Researcher: The target is a YdhG-like domain-containing protein from Alteromonadales: MSQLIDTDIDNYLSSLKNKTREKDARMLLPLMEKASGYKAHLAGTMIGFGQYHYEYDSGHSGDWFVTGYAPRAQNTVVYIMPGFDDFEDLLAQLGKHKLGKSCLYLGALKNINLEILMEMVSKSVATMQSRYDCIPYPKS

The starting design is a 66-residue minibinder: NARALRELAELIAALPDAPARRFAQEHLDELRRNNGPETTAEMYEDFREMFRVFFKPMGLVPERLQ

Here is the predicted structure of the unmutated complex.
């Protein structure tokens, strides 16, 4: 039997024009599921894992993924929601990257230490679970 | 990149919710602080997509972000 992949995710990944991005995204999918402990779901053009609830002082609220990634034209983006303040030693071992506040921008994953990346994902998920009520998505 | 930045600043300013605008602006500022002139159009586009999907369930997304 082949590995089960969400149909929406499979269709999205098959639509990618950059085939290096597609190959890397397909390799990363099971690794992210294992490191996060959540099944993948499609969130726009991002692949999300788990769900947590946020609320602003204004009373507006929503749900978002605990971690995720997205295949872009030139980068694979990995979403580390707590940010990178406690990740200096791991980032030093990761390979070439750029950072936003919660975004990790990577080139081809063959040039990235994937064990370090997965350790970063696991650490990020543990941090999110300590701060929020994190649940599987979709529910049930 | 200057065009992408200007477009993002306009979209953030159009968000109706002050806490949402502050959150978005802080993330954009950090992206620029970390990368300076190396901030690419793709990094701005990724930020926009993450932002659009993040706010869409709350009904706060301006028409041009959808």
């Amino acid at each position: 039997m082949s590995q089960l992949i969400d149909t929406d995710i499979d269709n999205y990944l098959s639509s990618l024009k950059n085939k290096t991005r597609e190959k890397d995204a397909r390799m990363l999918l099971p690794l992210m599921e294992k490191a996060s402990g959540y099944k993948a779901h499609l969130a726009g053009t991002m692949i999300g894992f788990g769900q947590y609830h946020y609320e602003y002082d204004s009373g507006h609220s929503g749900d978002w993924f605990v971690t995720g990634y997205a295949p872009r034209a030139q980068n694979t983006v990995v979403y580390i929601m707590p940010g990178f303040d406690d990740f200096e030693d791991l980032l030093a071992q990761l390979g070439k990257h750029k950072l936003g506040k919660s975004c990790l921008y990577l080139g081809a994953l063959k040039n990235i230490n994937l064990e370090i990346l997965m350790e970063m994902v696991s650490k990020s998920v543990a941090t999110m679970q300590s701060r929020y009520d994190c649940i599987p998505y979709p529910k049930s | 990149n200057a065009r992408a930045l200007r477009e993002l600043a306009e979209l953030i300013a159009a968000l109706p919710d002050a806490p949402a605008r502050r959150f978005a602006q802080e993330h954009l500022d950090e992206l620029r602080r970390n990368n300076g002139p190396e901030t690419t159009a793709e990094m701005y586009e990724d930020f926009r997509e993450m932002f659009r999907v993040f706010f869409k369930p709350m009904g706060l997304v301006p028409e041009r972000l959808q």

Where do they meet?

Modeller: The binder's helix 3 lies across target strands carrying Met46, Tyr54, Trp64 and Tyr79. Helix 2 reaches target Tyr56 at one end and the loop from Lys98 to Lys101 at the other. All structures here are computed, so every effect on binding is a prediction, not a measurement.

Researcher: In the first round, is N34R+F54R a help, a hindrance, or neither?

Modeller: A large predicted help, and both replacements carry forward. In helix 3, Arg54 keeps the phenylalanine's packing against target Tyr54 and Trp64 and adds hydrogen bonds to target Tyr52 and Tyr54. In helix 2, Arg34 rests against target Leu99 and Gly100, giving up the asparagine's hydrogen bond to the Leu99 backbone. Arginine's long stem and polar tip plausibly suit the tyrosines, but neither replacement can take the credit alone.

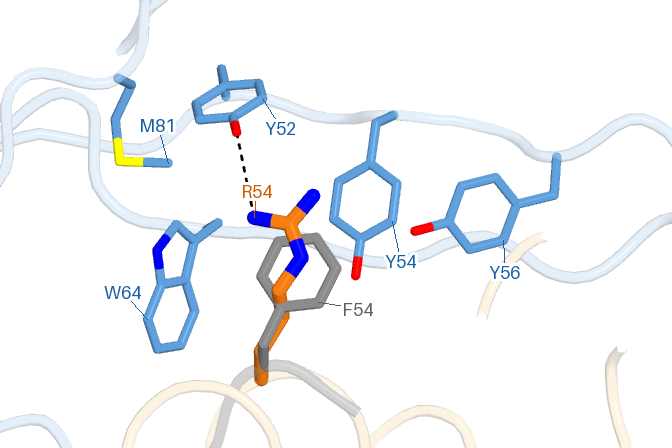
F54R, with the old side chain gray, the new one orange, and target Tyr52, Tyr54, Tyr56, Trp64 and Met81 blue. Each close-up shows one of several predicted models, with close polar atoms joined by dashes; only those that persist from model to model count as bonds in the text.

Researcher: What happens to binding with P19E?

Modeller: Predicted binding stays about level, so Pro19 remains. In helix 2, the proline touches target Tyr56 and Ser58. Glutamate keeps the Tyr56 contact and hydrogen-bonds to the backbone of target Asp57, but brings two negative charges together. Those effects may cancel.

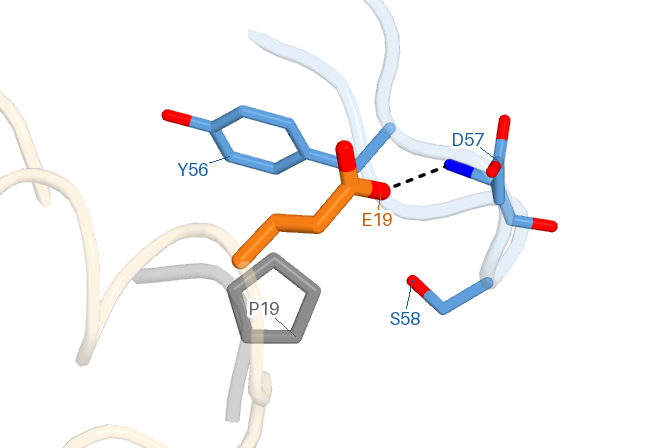
P19E beside target Tyr56, Asp57 and Ser58.

Researcher: Is D46Y+M58T affinity-enhancing, affinity-reducing, or affinity-neutral?

Modeller: Strongly affinity-reducing in the prediction, so neither is kept. In helix 3, Asp46 forms a salt bridge with target Arg72 and a hydrogen bond with target Tyr79, while Met58 nestles against target Tyr54, Tyr56 and His60 through Gly62. Disrupting either could be costly, but the variant cannot be placed reliably, so its contacts are unknown.

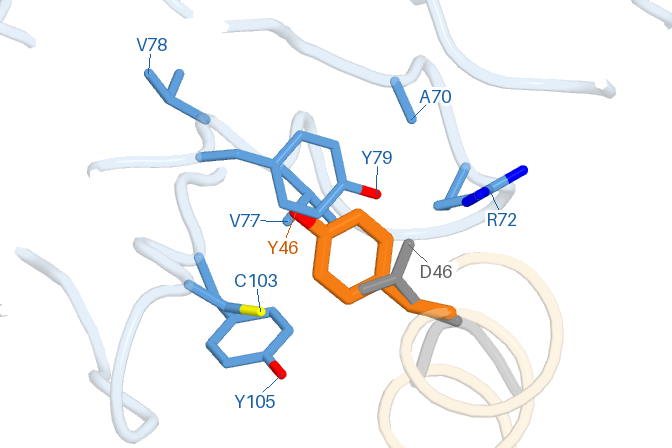
D46Y laid onto the earlier design's pose, near target Arg72, Val77, Tyr79 and Tyr105.

Researcher: True or false: R64S changes binding very little.

Modeller: True, as modelled, and Arg64 stays. Neither arginine nor serine makes lasting contact with the target from this binder loop.

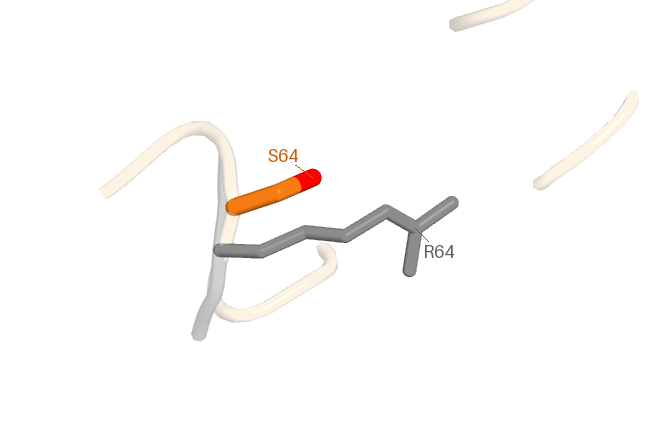
R64S, with no target residue close enough to draw.

Researcher: Choose one label for E26N+M43Y: beneficial, detrimental, or neutral.

Modeller: Neutral, by prediction, so the pair is set aside. Binder position 26 only grazes target Lys101 with either side chain. In helix 3, Tyr43 lies against target Lys98 and Tyr105 as methionine does, so the ring finds no new partner. Binder Ala20 also loses contact with target Tyr56.

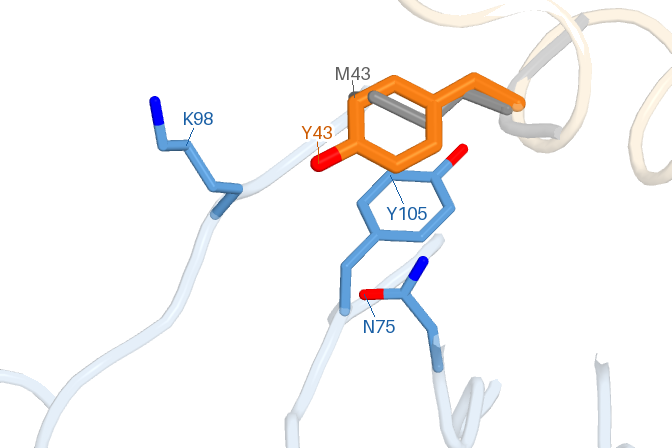
M43Y beside target Asn75, Lys98 and Tyr105.

Researcher: Is E30D an improvement or a regression against the best design so far?

Modeller: A predicted improvement, and it carries forward. In helix 2, Glu30 simply leans on target Lys101. Aspartate keeps that contact and adds a hydrogen bond to the lysine's backbone, probably because the shorter chain positions the same charge better. Binder Glu49 also gains packing against target Thr45.

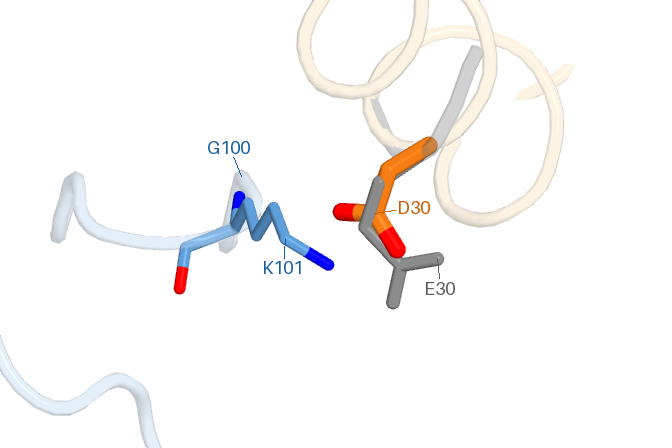
E30D beside target Gly100 and Lys101.

Researcher: What is your verdict on P19E+M50F: help, hindrance, or neither?

Modeller: A predicted hindrance, and both are dropped. Binder Glu19 again sits near the like charge of target Asp57. In helix 3, Phe50 keeps the methionine's contacts with target Met46, Trp64 and Tyr79 and adds Phe65 and Met81, but binder Arg54 loses its hydrogen bond to target Tyr54. Either replacement could be responsible.

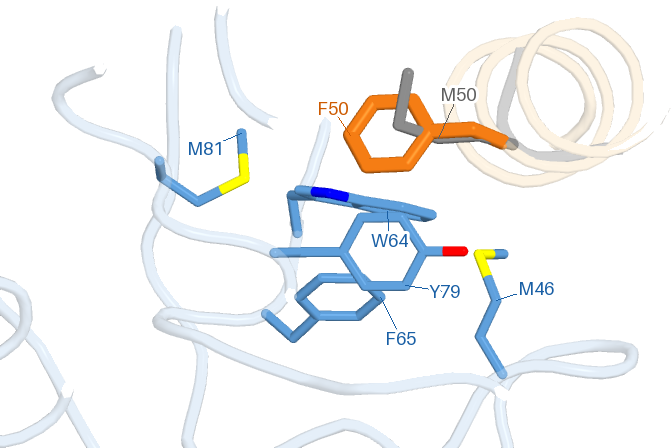
M50F among target Met46, Trp64, Phe65, Tyr79 and Met81.

Researcher: Suppose H27F goes in. What happens to binding?

Modeller: Computed binding falls sharply, so His27 stays. This helix 2 histidine touches target Lys101, and phenylalanine extends that to Ser102 and Cys103. However, binder Asp17 loses its hydrogen bond to target His60, and binder Met50 parts from target Trp64. A larger, nonpolar ring may fit this polar loop poorly and shift the binder.

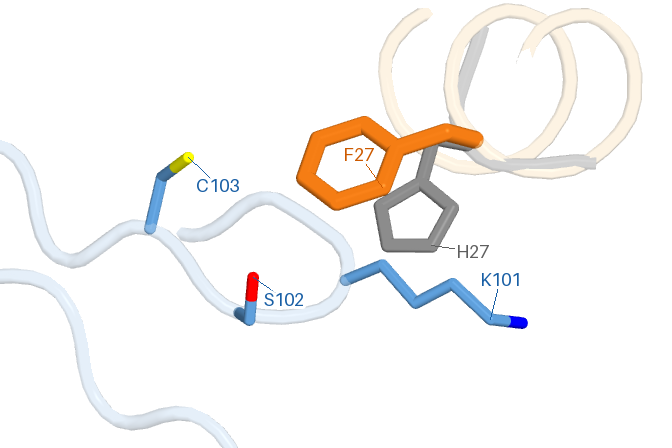
H27F beside target Lys101, Ser102 and Cys103.

Researcher: How would you categorise P19E alone, now that the binder carries Asp30?

Modeller: Affinity-reducing in this prediction, so it is not kept. Glutamate again trades the proline's contact with target Ser58 for a backbone hydrogen bond at target Asp57, with like charges close together. The contacts don't clearly explain the difference from its earlier neutral result. They also leave M50F's role open, since P19E alone suffices for a setback.

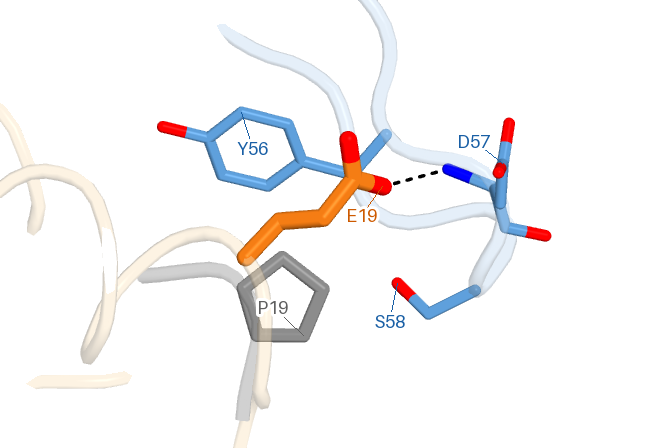
P19E near target Tyr56, Asp57 and Ser58.

Researcher: True or false: R54L makes little difference to binding.

Modeller: False; modelled binding deteriorates greatly, and Arg54 stays. Leucine still lies against target Tyr54 and Trp64, but hydrogen-bonds to that tyrosine only through its own backbone. Binder Pro19 also loses touch with target Tyr56. This suggests that the aromatic patch rewards a long side chain with a polar tip over hydrophobic packing alone.

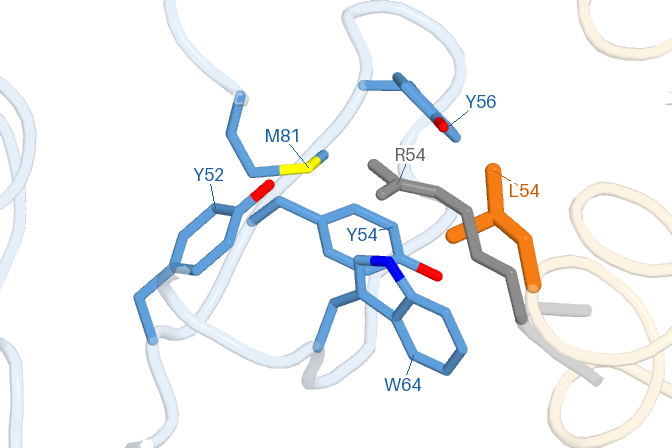
R54L among target Tyr52, Tyr54, Tyr56, Trp64 and Met81.

Researcher: Which label fits V53L: beneficial, detrimental, or neutral?

Modeller: Highly detrimental, by prediction, so Val53 remains. This helix 3 valine fits against target Ala43, Met46 and Trp64. Leucine loses the Ala43 contact, and binder Glu49 loses its packing and backbone hydrogen bond with target Thr45. The extra length may push the helix out of place.

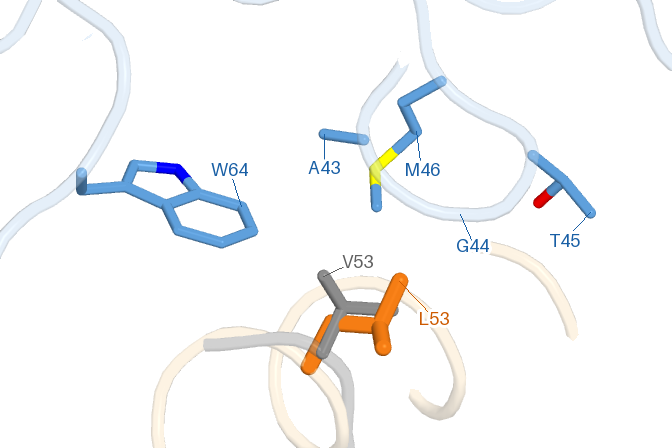
V53L beside target Ala43, Thr45, Met46 and Trp64.

Researcher: Is R34N+R54H an improvement or a regression?

Modeller: A large predicted regression, so both arginines stay. Binder Asn34 only brushes target Leu99 and Gly100, where arginine packs. Binder His54 still touches target Tyr54 and Trp64 but lacks the hydrogen bond to the tyrosine, perhaps for want of reach. That agrees with R54L, though this round cannot apportion the loss.

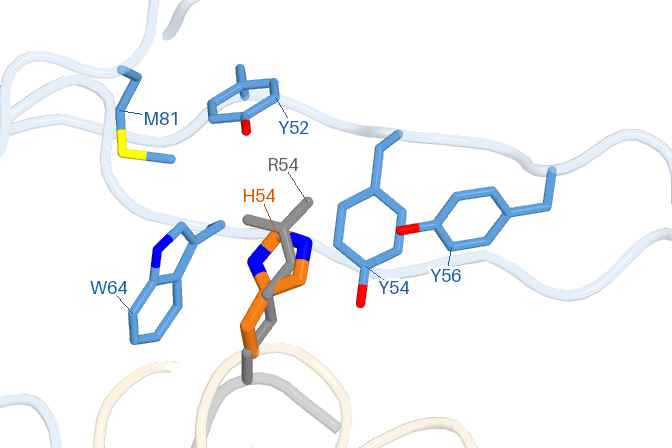
R54H among target Tyr52, Tyr54, Tyr56, Trp64 and Met81.

Researcher: Would P19M help, hinder, or do neither?

Modeller: It is expected to hinder, so Pro19 stays. Methionine keeps the contacts with target Tyr56 and Ser58 and reaches His60, but binder Asp17 loses its packing on that histidine, and binder Met50 parts from target Tyr79. Proline's compact, rigid ring may hold this end of the helix better.

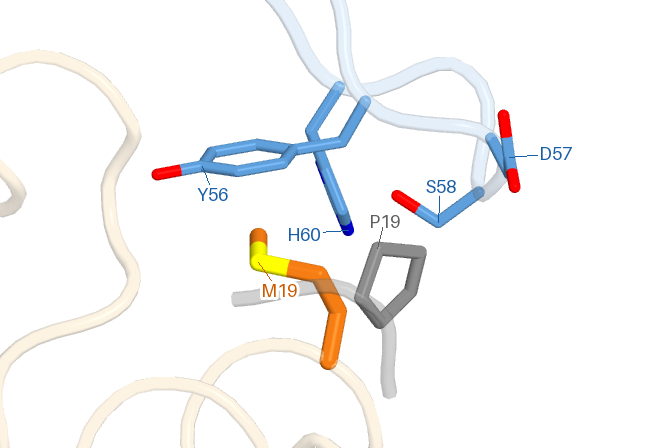
P19M beside target Tyr56, Asp57, Ser58 and His60.

Researcher: What does E49H do to binding?

Modeller: Predicted binding decreases steeply, so Glu49 is retained. In helix 3, histidine keeps the glutamate's hydrogen bonding with target Thr45 and adds contact with target Gly44 and Met46, while binder Arg54 loses its hydrogen bond to target Tyr54. The local contacts don't explain so large a drop; ring bulk or the lost charge might.

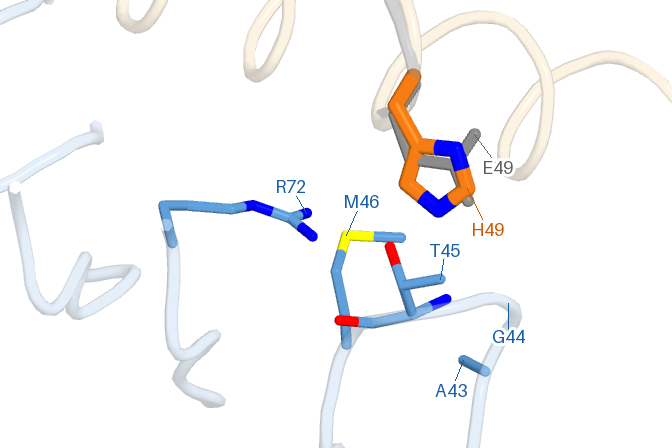
E49H near target Gly44, Thr45, Met46 and Arg72.

Researcher: Does M58Q enhance affinity, reduce it, or leave it alone?

Modeller: It greatly reduces computed affinity and is dropped. Binder Met58 spans target Tyr54, Tyr56, His60, Ser61 and Gly62, whereas glutamine holds no stable contact. Binder Arg54 also separates from target Tyr54. Glutamine is similar in length to methionine, so its polarity is the likely problem.

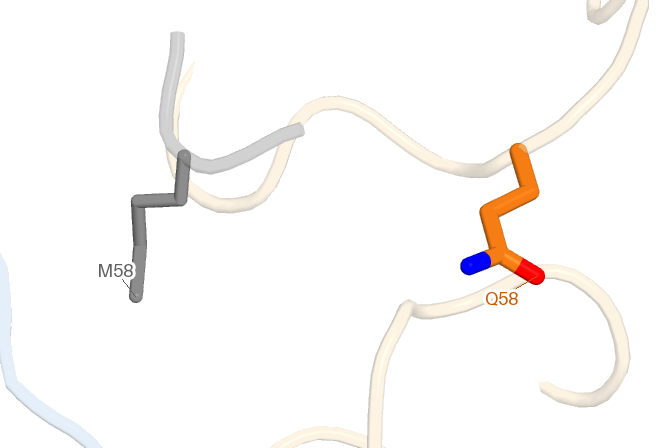
M58Q, with the old binder laid onto the new pose and no target residue close enough to draw.

Researcher: True or false: F47L leaves binding much as in the best design so far.

Modeller: False; predicted binding improves, and Leu47 is kept. In helix 3, Phe47 presses against target Cys103, while leucine only skims Cys103 and Tyr105. Binder Glu26 now packs against target Lys101, and binder His27 hydrogen-bonds to target Ser102. The smaller side chain may let helix 2 settle onto that loop.

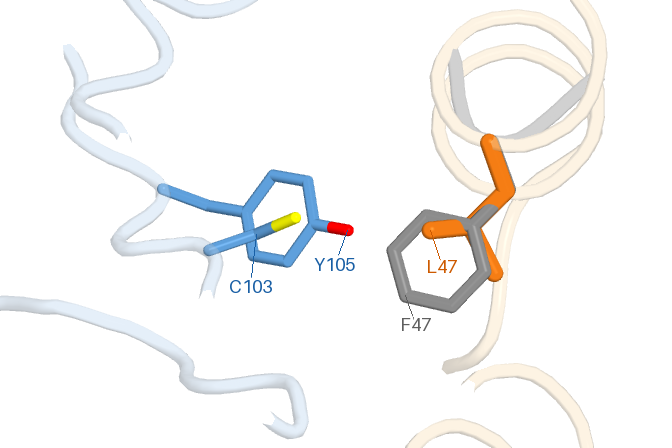
F47L beside target Cys103 and Tyr105.

Researcher: Which design comes out best overall?

Modeller: The one carrying E30D+N34R+F47L+F54R. Its interface is confidently modelled, and it is predicted to bind far better than the start. Its sequence is: NARALRELAELIAALPDAPARRFAQEHLDDLRRRNGPETTAEMYEDLREMFRVRFKPMGLVPERLQ

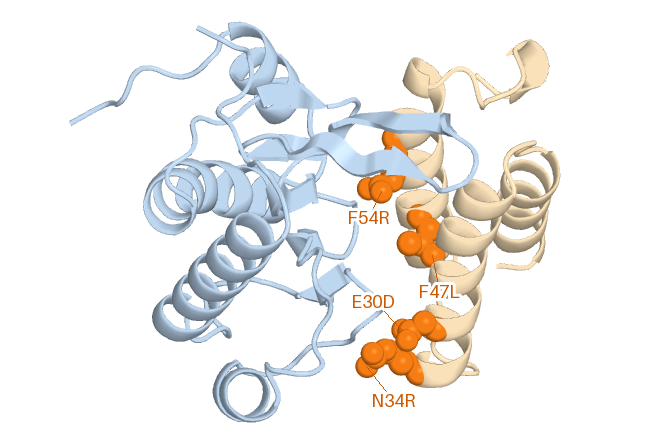
The final complex, with the target pale blue, the binder pale orange, and side chains that differ from the start as orange spheres.

Researcher: So what does this target want from a binder?

Modeller: The predictions favor a helix that combines fitted hydrophobic packing with polar anchors. Against the target's aromatic strands, that means a compact valine at binder position 53, methionine at 58, and arginine at 54 to pack and hydrogen-bond together. Binder Glu49 is favored beside target Thr45. Binder Asp46, paired with target Arg72 and Tyr79, and binder Met50 also look worth keeping, though neither is changed alone.

Along the target's Lys101 loop, they favor a short acid at binder position 30, histidine at 27 and leucine nearby at 47, with less certain support for arginine at 34. Proline remains the preferred residue at 19. They argue against an acid there beside target Asp57, phenylalanine at 27, histidine at 49, leucine at 53 or 54, and a polar amide at 58. A side chain that touches more of the target often fares worse when contacts elsewhere give way.